# Nanobody variants against the acyl-coenzyme A thioesterase THEM4

The starting design is a 114-residue nanobody that meets its target, the acyl-coenzyme A thioesterase THEM4 from Bacillota, with all three CDRs and part of its framework.

Target sequence: MELSYDHYCFGCGEHNPHGLKLKFTYDGTNIKTTFVPGEVHQGYPGIMHGGITSTILDEVMSRCINVLGYIAVTARLEVRFRESIPLHTPVTFEAWIVNRKRNLVDTEARALLSDGKVVAEAQGRFVIIQEQSSPTGHPQQT

Starting nanobody: DVQLQESGGGLVQAGGSLRLSCAASGSIDSFFLMGWWRQAPGKEREFVARISDIGIIYLADSVKGRFTISIDSAENTLALQMNRLKPEDTAVYYCFALTDGRYWGQGTQVTVSS

Numbering runs sequentially along each chain rather than by an antibody scheme. All structures and outcomes here are computed, and none has been confirmed by experiment.

In CDR1, binder F32 and L33 rest on target L68, at the end of a helix, and F32 reaches across to the neighboring strands. CDR2 spans target Y26, L68 and Y70, while framework residues W37 and F47 cover the target loop from D27 to T29. CDR3 runs along the strand from target I97 to K101. Each variant is built on the running best and compared with it.

## 1. Y58T

Binder Y58, in CDR2, lies against target Y26 and G28 and hydrogen-bonds to the Y26 backbone. With threonine here, predicted affinity is lower, and the starting design remains the running best.

T58 makes no lasting contact, and binder R50 also loses its hydrogen bond to target Y26 and its packing on target L68. Threonine is probably too short to cover the loop or support its neighbor.

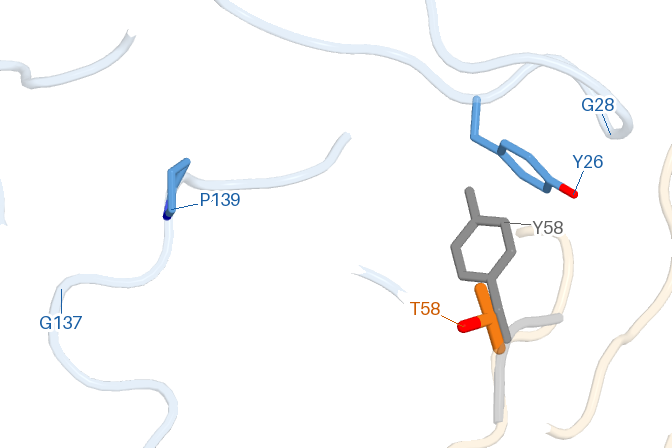
Y58T near target Y26 and G28, with the old side chain in gray, the new one in orange and target residues in blue. In every panel, a dashed line is a polar contact in that particular model; the description keeps to bonds found in a majority of the models.

## 2. S52M, L98V, T99G and G101L

In CDR2, binder S52 sits on target L68 and hydrogen-bonds to its backbone. In CDR3, L98 rests on target I97, T99 pairs backbone to backbone with target R100, and G101 grazes target V98 and N99. The variant is expected to be a much weaker binder and is dropped.

It has no reliable modelled pose. Methionine may crowd the serine's site, or glycine may loosen the backbone pairing, but the mutations cannot be judged separately.

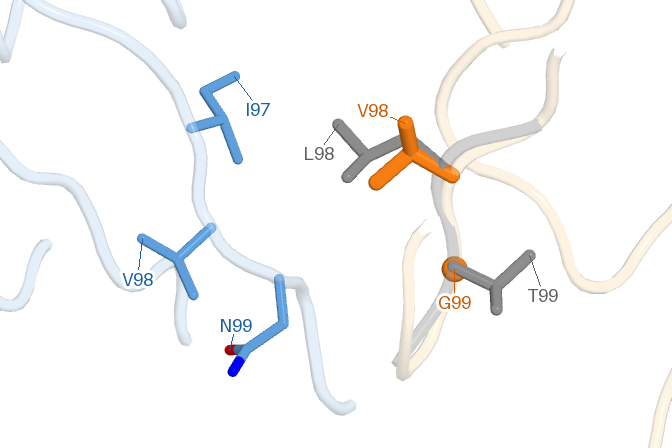
L98V and T99G beside target I97, V98 and N99, with the variant laid onto the earlier design's pose.

## 3. S30D

Binder S30, in CDR1, has no persistent contact with the target. Aspartate leaves predicted affinity about the same, so the running best stands.

D30 finds no steady partner either, which likely explains why the added charge matters so little in this design.

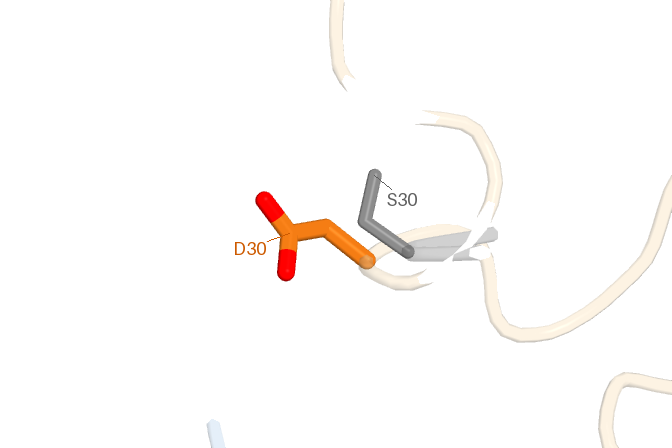
S30D, with no target residue close enough to be drawn.

## 4. I56V and L98I

Binder I56, in CDR2, leans on target L68, and L98, in CDR3, leans on target I97. Together the mutations are predicted to improve binding, and this variant becomes the running best.

V56 still reaches target L68, while I98 keeps target I97 and adds N99. Isoleucine branches close to the backbone and favors extended conformations, which may suit a residue lying along a strand. The gain, however, belongs to the pair.

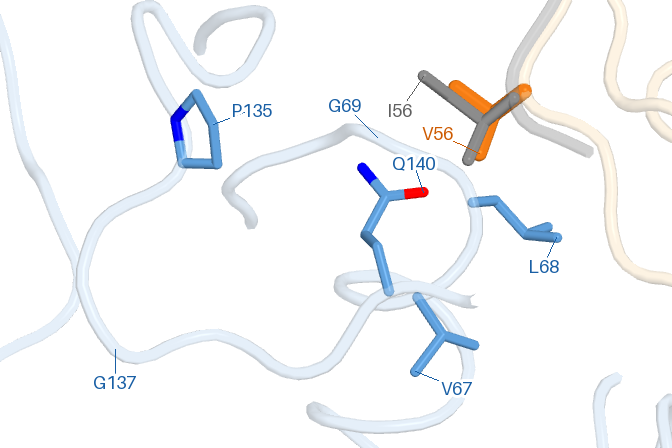
I56V near target V67, L68 and G69.

## 5. F32D

The ring of binder F32, in CDR1, lies among target L68, Y70, I97, R100, V105 and I128. Aspartate is predicted to destabilize the complex severely and is not kept.

No dependable pose emerges. The patch is mostly hydrophobic, and burying a carboxylate there probably costs more than the nearby arginine can repay.

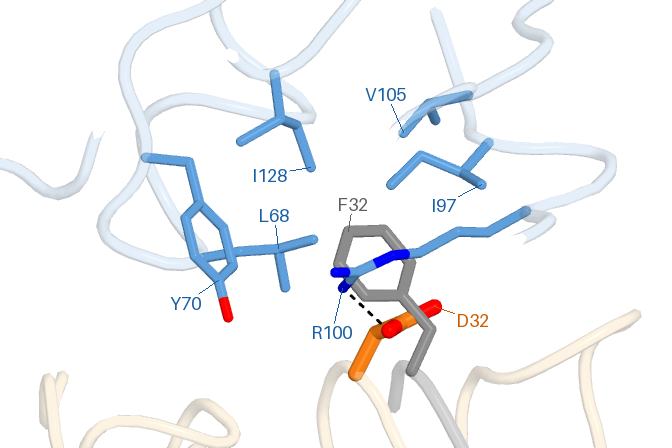
F32D among target L68, Y70, I97, R100, V105 and I128.

## 6. S52A, Y58L, L59K and G101V

Binder S52 and Y58 hydrogen-bond to the backbone of target L68 and Y26, respectively, and pack against those residues. L59, also in CDR2, has no stable contact, and G101 only brushes target V98 and N99. Predicted affinity is far lower, leaving variant 4 as the running best.

The placement of the nanobody becomes uncertain. Removing both the serine hydroxyl and the aromatic ring could undermine CDR2, though the other mutations may contribute.

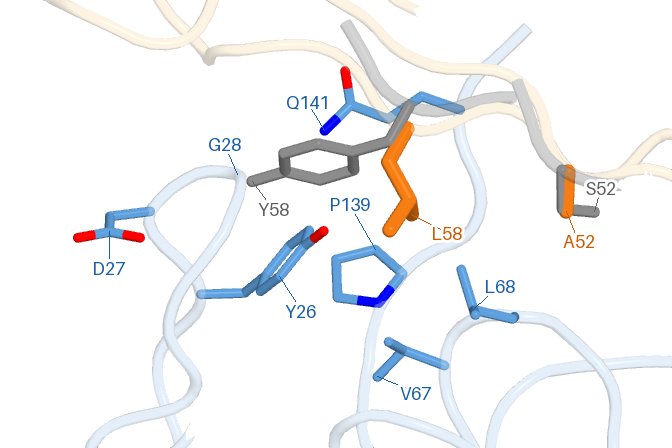
Y58L and S52A with target Y26, D27, G28, V67 and L68.

## 7. F32L

This mutation puts a smaller, aliphatic side chain where binder F32 meets target L68, Y70, I97, R100, V105 and I128. It is predicted to strengthen binding, and L32 joins the running best.

Leucine keeps the same partners except target I128, so the gain does not come from touching more residues. A plausible reading is that the patch needs hydrophobic bulk but accommodates a branched chain more comfortably than a rigid ring.

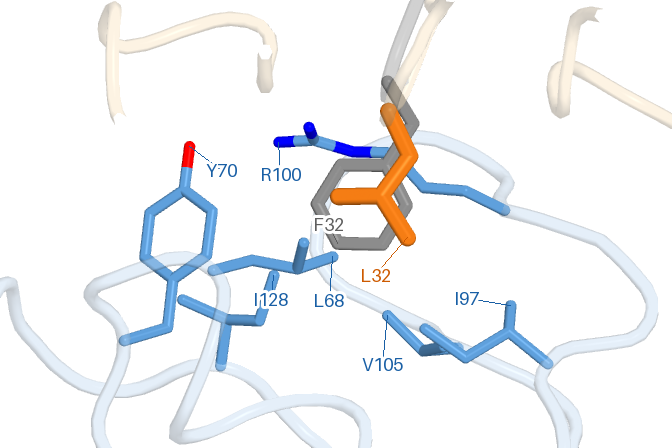
F32L among target L68, Y70, I97, R100, V105 and I128.

## 8. S30D, F31L, G101A and R102K

In the running best, binder S30 skims target R100 and R102, and F31 skims target R100. In CDR3, G101 lightly touches target V98 and N99, and binder R102 hydrogen-bonds to the backbone of target I97. The variant is expected to be a stronger binder, and all four mutations carry forward.

D30 now lies against target K101 and hydrogen-bonds to the backbone of target R102, while L31 makes a backbone hydrogen bond to target R100. A101 and K102 preserve their predecessors' contacts. Elsewhere, binder Y58 gains target D27, and binder F96 leaves target T29.

CDR1 seems better seated on this basic stretch, where an acidic residue is a natural partner. Yet S30D alone made little difference in variant 3, so no single mutation can take the credit.

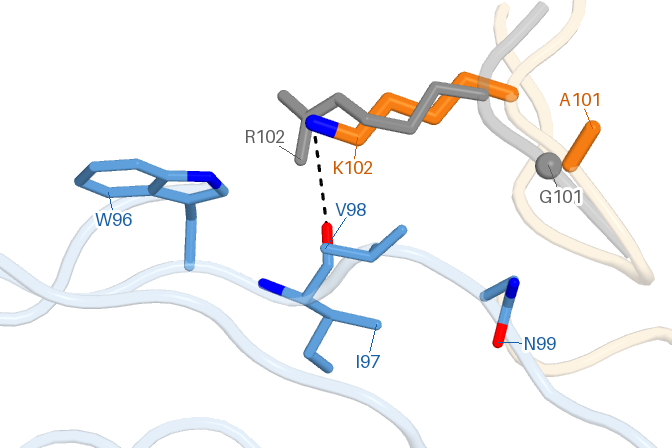
R102K and G101A along target W96, I97, V98 and N99.

## 9. T99K

Binder T99, in CDR3, forms a backbone-to-backbone hydrogen bond with target R100. Lysine is predicted to impair binding sharply, so variant 8 remains the running best.

That bond survives and binder F96 regains target T29, but D30 and L31 lose their hold on target R100, K101 and R102. A long, positive side chain near this basic stretch may be displacing CDR1.

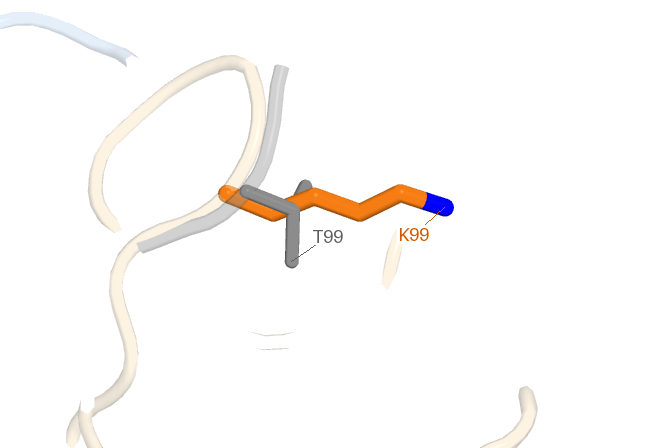
T99K, with no target residue near enough to be drawn.

## 10. L31K

Binder L31, in CDR1, engages target R100 through a backbone hydrogen bond. With lysine in its place, predicted affinity is much lower, and leucine stays.

K31 has no steady contact, binder D30 comes away from target K101 and R102, and L32 loses target Y70. As with T99K, charge repulsion is a likely cause, and the disturbance spreads beyond the mutated residue.

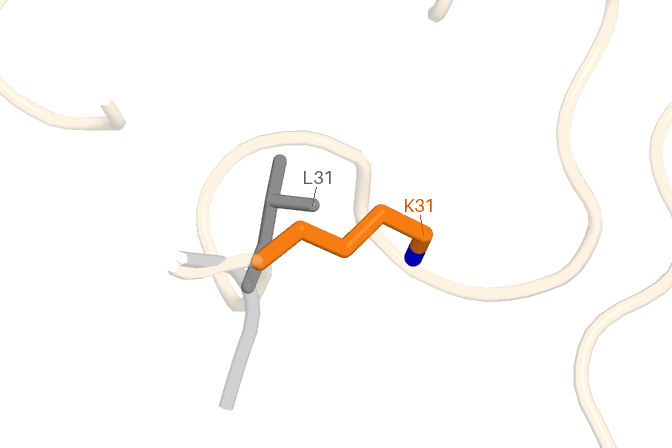
L31K, with no target residue within drawing range.

## 11. A101N

Binder A101, in CDR3, makes only glancing contact with target V98 and N99. Asparagine has no appreciable effect on predicted binding and is not adopted.

N101 touches the same residues just as lightly, although binder K102 picks up packing on target V98. The position appears peripheral enough to accept a modest polar side chain.

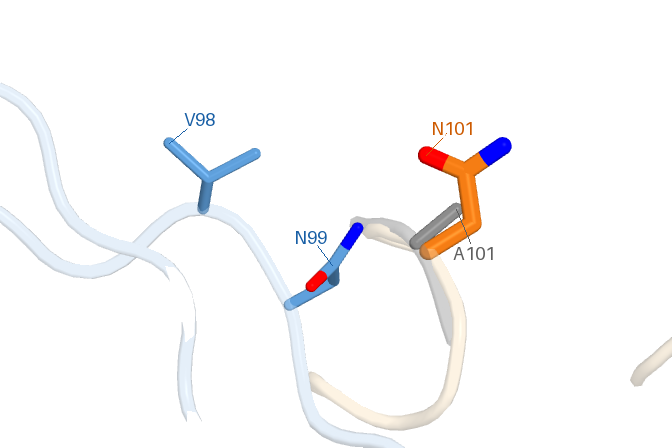
A101N beside target V98 and N99.

## 12. L31Q and I98V

Binder L31 has its backbone hydrogen bond to target R100, and I98 rests on target I97 and N99. The pair is predicted to weaken binding, and the running best is unchanged.

Q31 retains the hydrogen bond and binder D30 gains packing on target R100, but the shorter binder V98 keeps only target N99. Losing the hydrophobic contact with target I97 is a reasonable explanation, although glutamine may share responsibility.

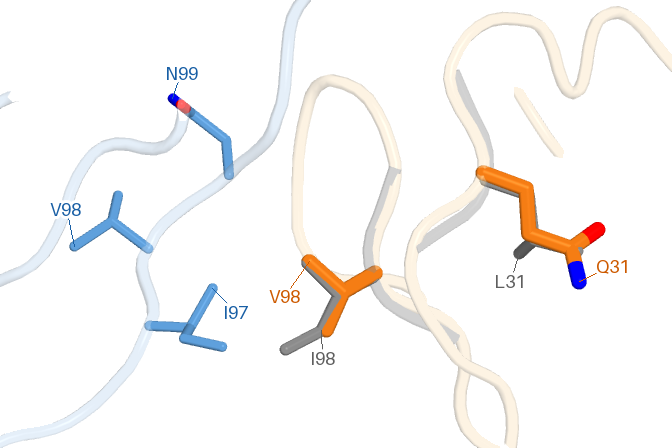
I98V and L31Q with target I97, V98 and N99.

## 13. L32S

Binder L32 fills the patch formed by target L68, Y70, I97, R100 and V105. The serine variant is expected to be a weaker binder and is set aside.

S32 only grazes target L68, I97 and R100. Although binder F96 regains target T29, R50 loses its packing on target L68, Y58 on target D27 and I98 on target N99. A small polar residue probably leaves the patch underfilled and lets the surrounding interface loosen.

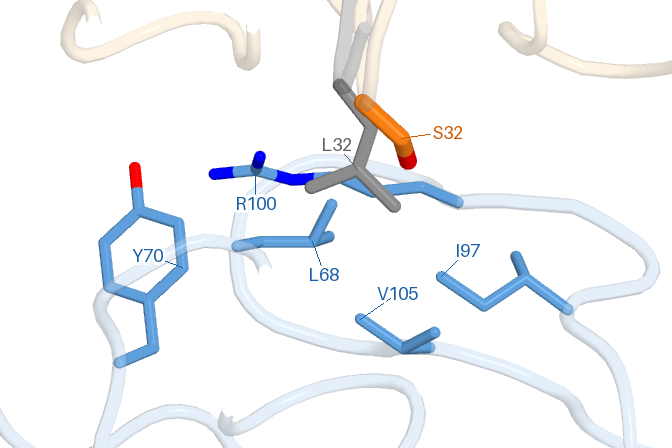
L32S among target L68, Y70, I97, R100 and V105.

## 14. D53Y, I54K, Y58K and K102F

In CDR2, binder D53 forms a salt bridge with target R100 and a hydrogen bond with target Y70. I54 contacts target G69, Y70 and E131, and Y58 covers target Y26 to G28. In CDR3, K102 hydrogen-bonds to the backbone of target I97. The combination is predicted to destabilize the complex greatly and is discarded.

The modelled pose is too uncertain to read. These mutations remove an acid, a hydrophobic contact and a ring from CDR2 at once, and any of those losses, or the change at 102, could matter.

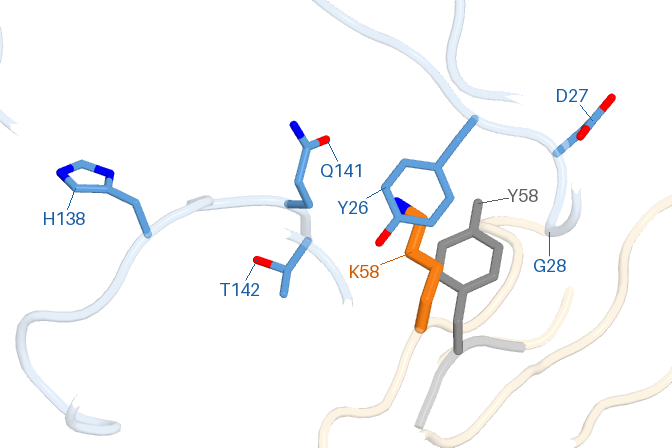
Y58K near target Y26, D27 and G28.

## 15. R50H

Binder R50, in CDR2, lies on target Y26 and L68, hydrogen-bonding to Y26 and to the backbone of target V67. Predicted affinity is essentially level with histidine, and the running best keeps arginine.

H50 holds the hydrogen bond and packing with target Y26, gives up V67 and L68, and gains G28. Engaging Y26 may matter more here than arginine's length or charge.

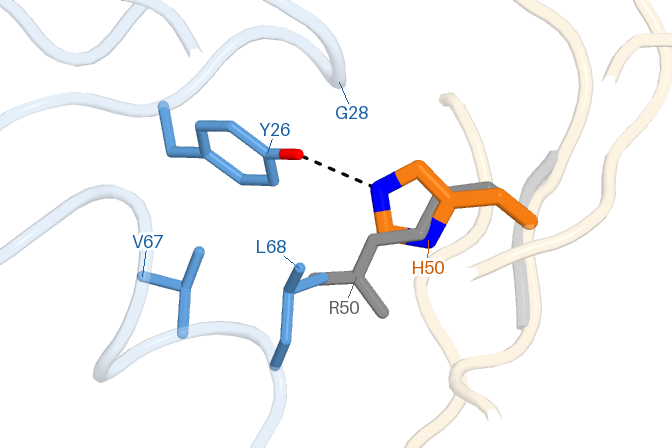
R50H with target Y26, G28, V67 and L68.

## 16. Y58F

This mutation removes the hydroxyl from binder Y58, which covers target Y26, D27 and G28 and hydrogen-bonds to the Y26 backbone. The variant is expected to bind about as well as the running best, which retains tyrosine.

F58 loses the hydrogen bond but keeps the packing. Taken with Y58T, this suggests that the ring does most of the work.

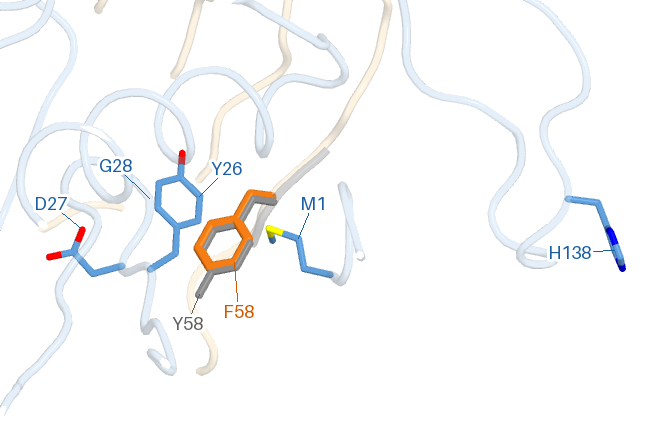
Y58F beside target Y26, D27 and G28.

## 17. D30S, L32F, I98L and A101G

These mutations restore starting residues. Binder D30 currently contacts target K101 and R102, L32 occupies the hydrophobic patch, I98 meets target I97 and N99, and A101 brushes target V98 and N99. The reversions are predicted to impair binding and are not retained.

S30 keeps the hydrogen bond to the target R102 backbone but loses K101. F32 regains target I128, L98 loses target N99, and G101 stays marginal. Binder W37 also leaves target T29. The result agrees with the preference for leucine at 32 in variant 7, without isolating it.

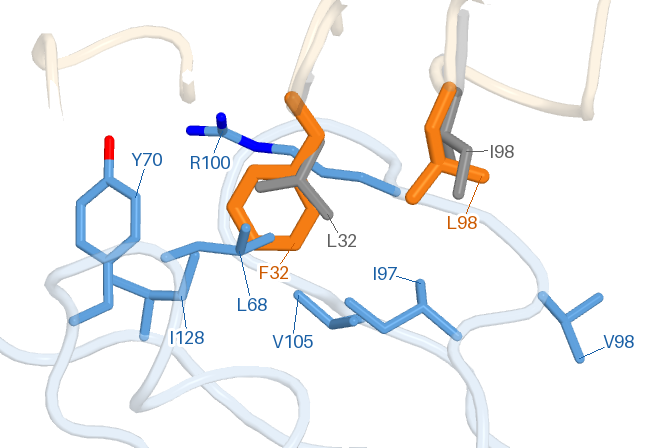
L32F and I98L with target L68, Y70, I97, V98, R100, V105 and I128.

## 18. D30E, R50W, D53L and K102V

Each of these binder residues makes a polar contact: D30 with the backbone of target R102, R50 with target Y26 and V67, D53 with target Y70 and R100, and K102 with the backbone of target I97. The variant is predicted to weaken binding drastically, so the running best holds.

No trustworthy pose is found. Leucine cannot reproduce the salt bridge, and tryptophan may crowd the space beside target Y26, but the individual effects are unresolved.

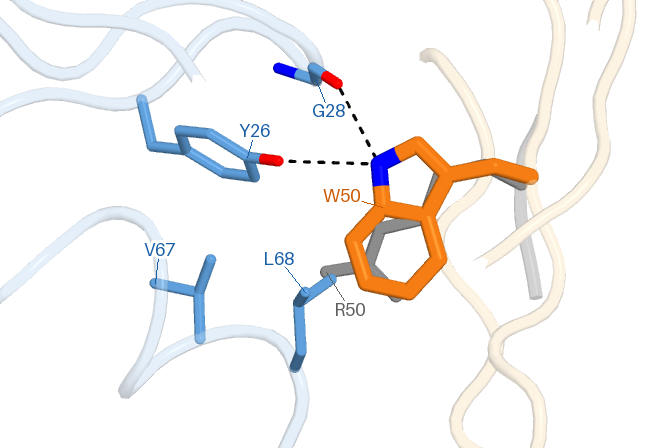
R50W with target Y26, G28, V67 and L68.

## The final design

Variant 8 is the best overall, carrying S30D, F31L, F32L, I56V, L98I, G101A and R102K. Its predicted affinity is far higher than that of the starting design, and its interface is modelled with confidence.

Final sequence: DVQLQESGGGLVQAGGSLRLSCAASGSIDDLLLMGWWRQAPGKEREFVARISDIGVIYLADSVKGRFTISIDSAENTLALQMNRLKPEDTAVYYCFAITDAKYWGQGTQVTVSS

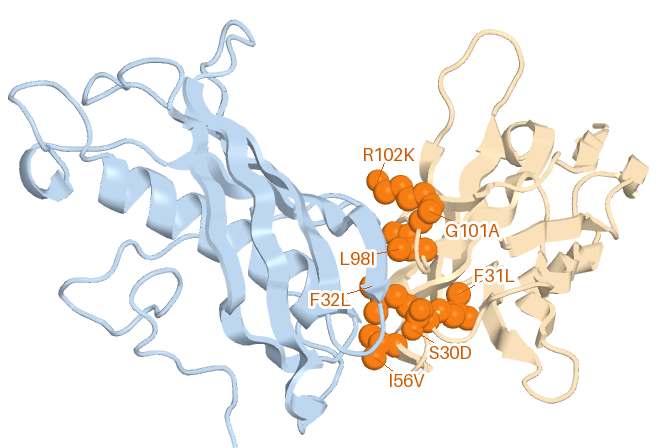
The whole final complex, with the target in pale blue, the binder in pale orange and the side chains that differ from the start as orange spheres.

## What this target wants from a binder

The predictions favor a medium-sized hydrophobic residue at binder position 32, against target L68, Y70, I97 and V105. Leucine fares better than phenylalanine, serine worse and aspartate far worse. Binder L33 and V56 add cover over target L68, and I98 reaches target I97 and N99, though isoleucine's advantage is only seen alongside other mutations.

At the loop around target Y26, they favor an aromatic ring at binder position 58, with the hydroxyl optional. Position 50 accepts arginine or histidine, both of which hydrogen-bond to target Y26. Binder S52, D53 and I54 change only in combinations with no reliable pose, so keeping them is prudent, although their individual importance is untested.

Along target R100, K101 and R102, the predictions favor acidic or neutral binder residues, such as D30, L31 and T99, that preserve the backbone hydrogen bonds. Binder position 101 tolerates alanine or asparagine. The clearest things to avoid are lysine at binder position 31 or 99, a small polar or acidic residue at 32, and a short side chain in place of the ring at 58.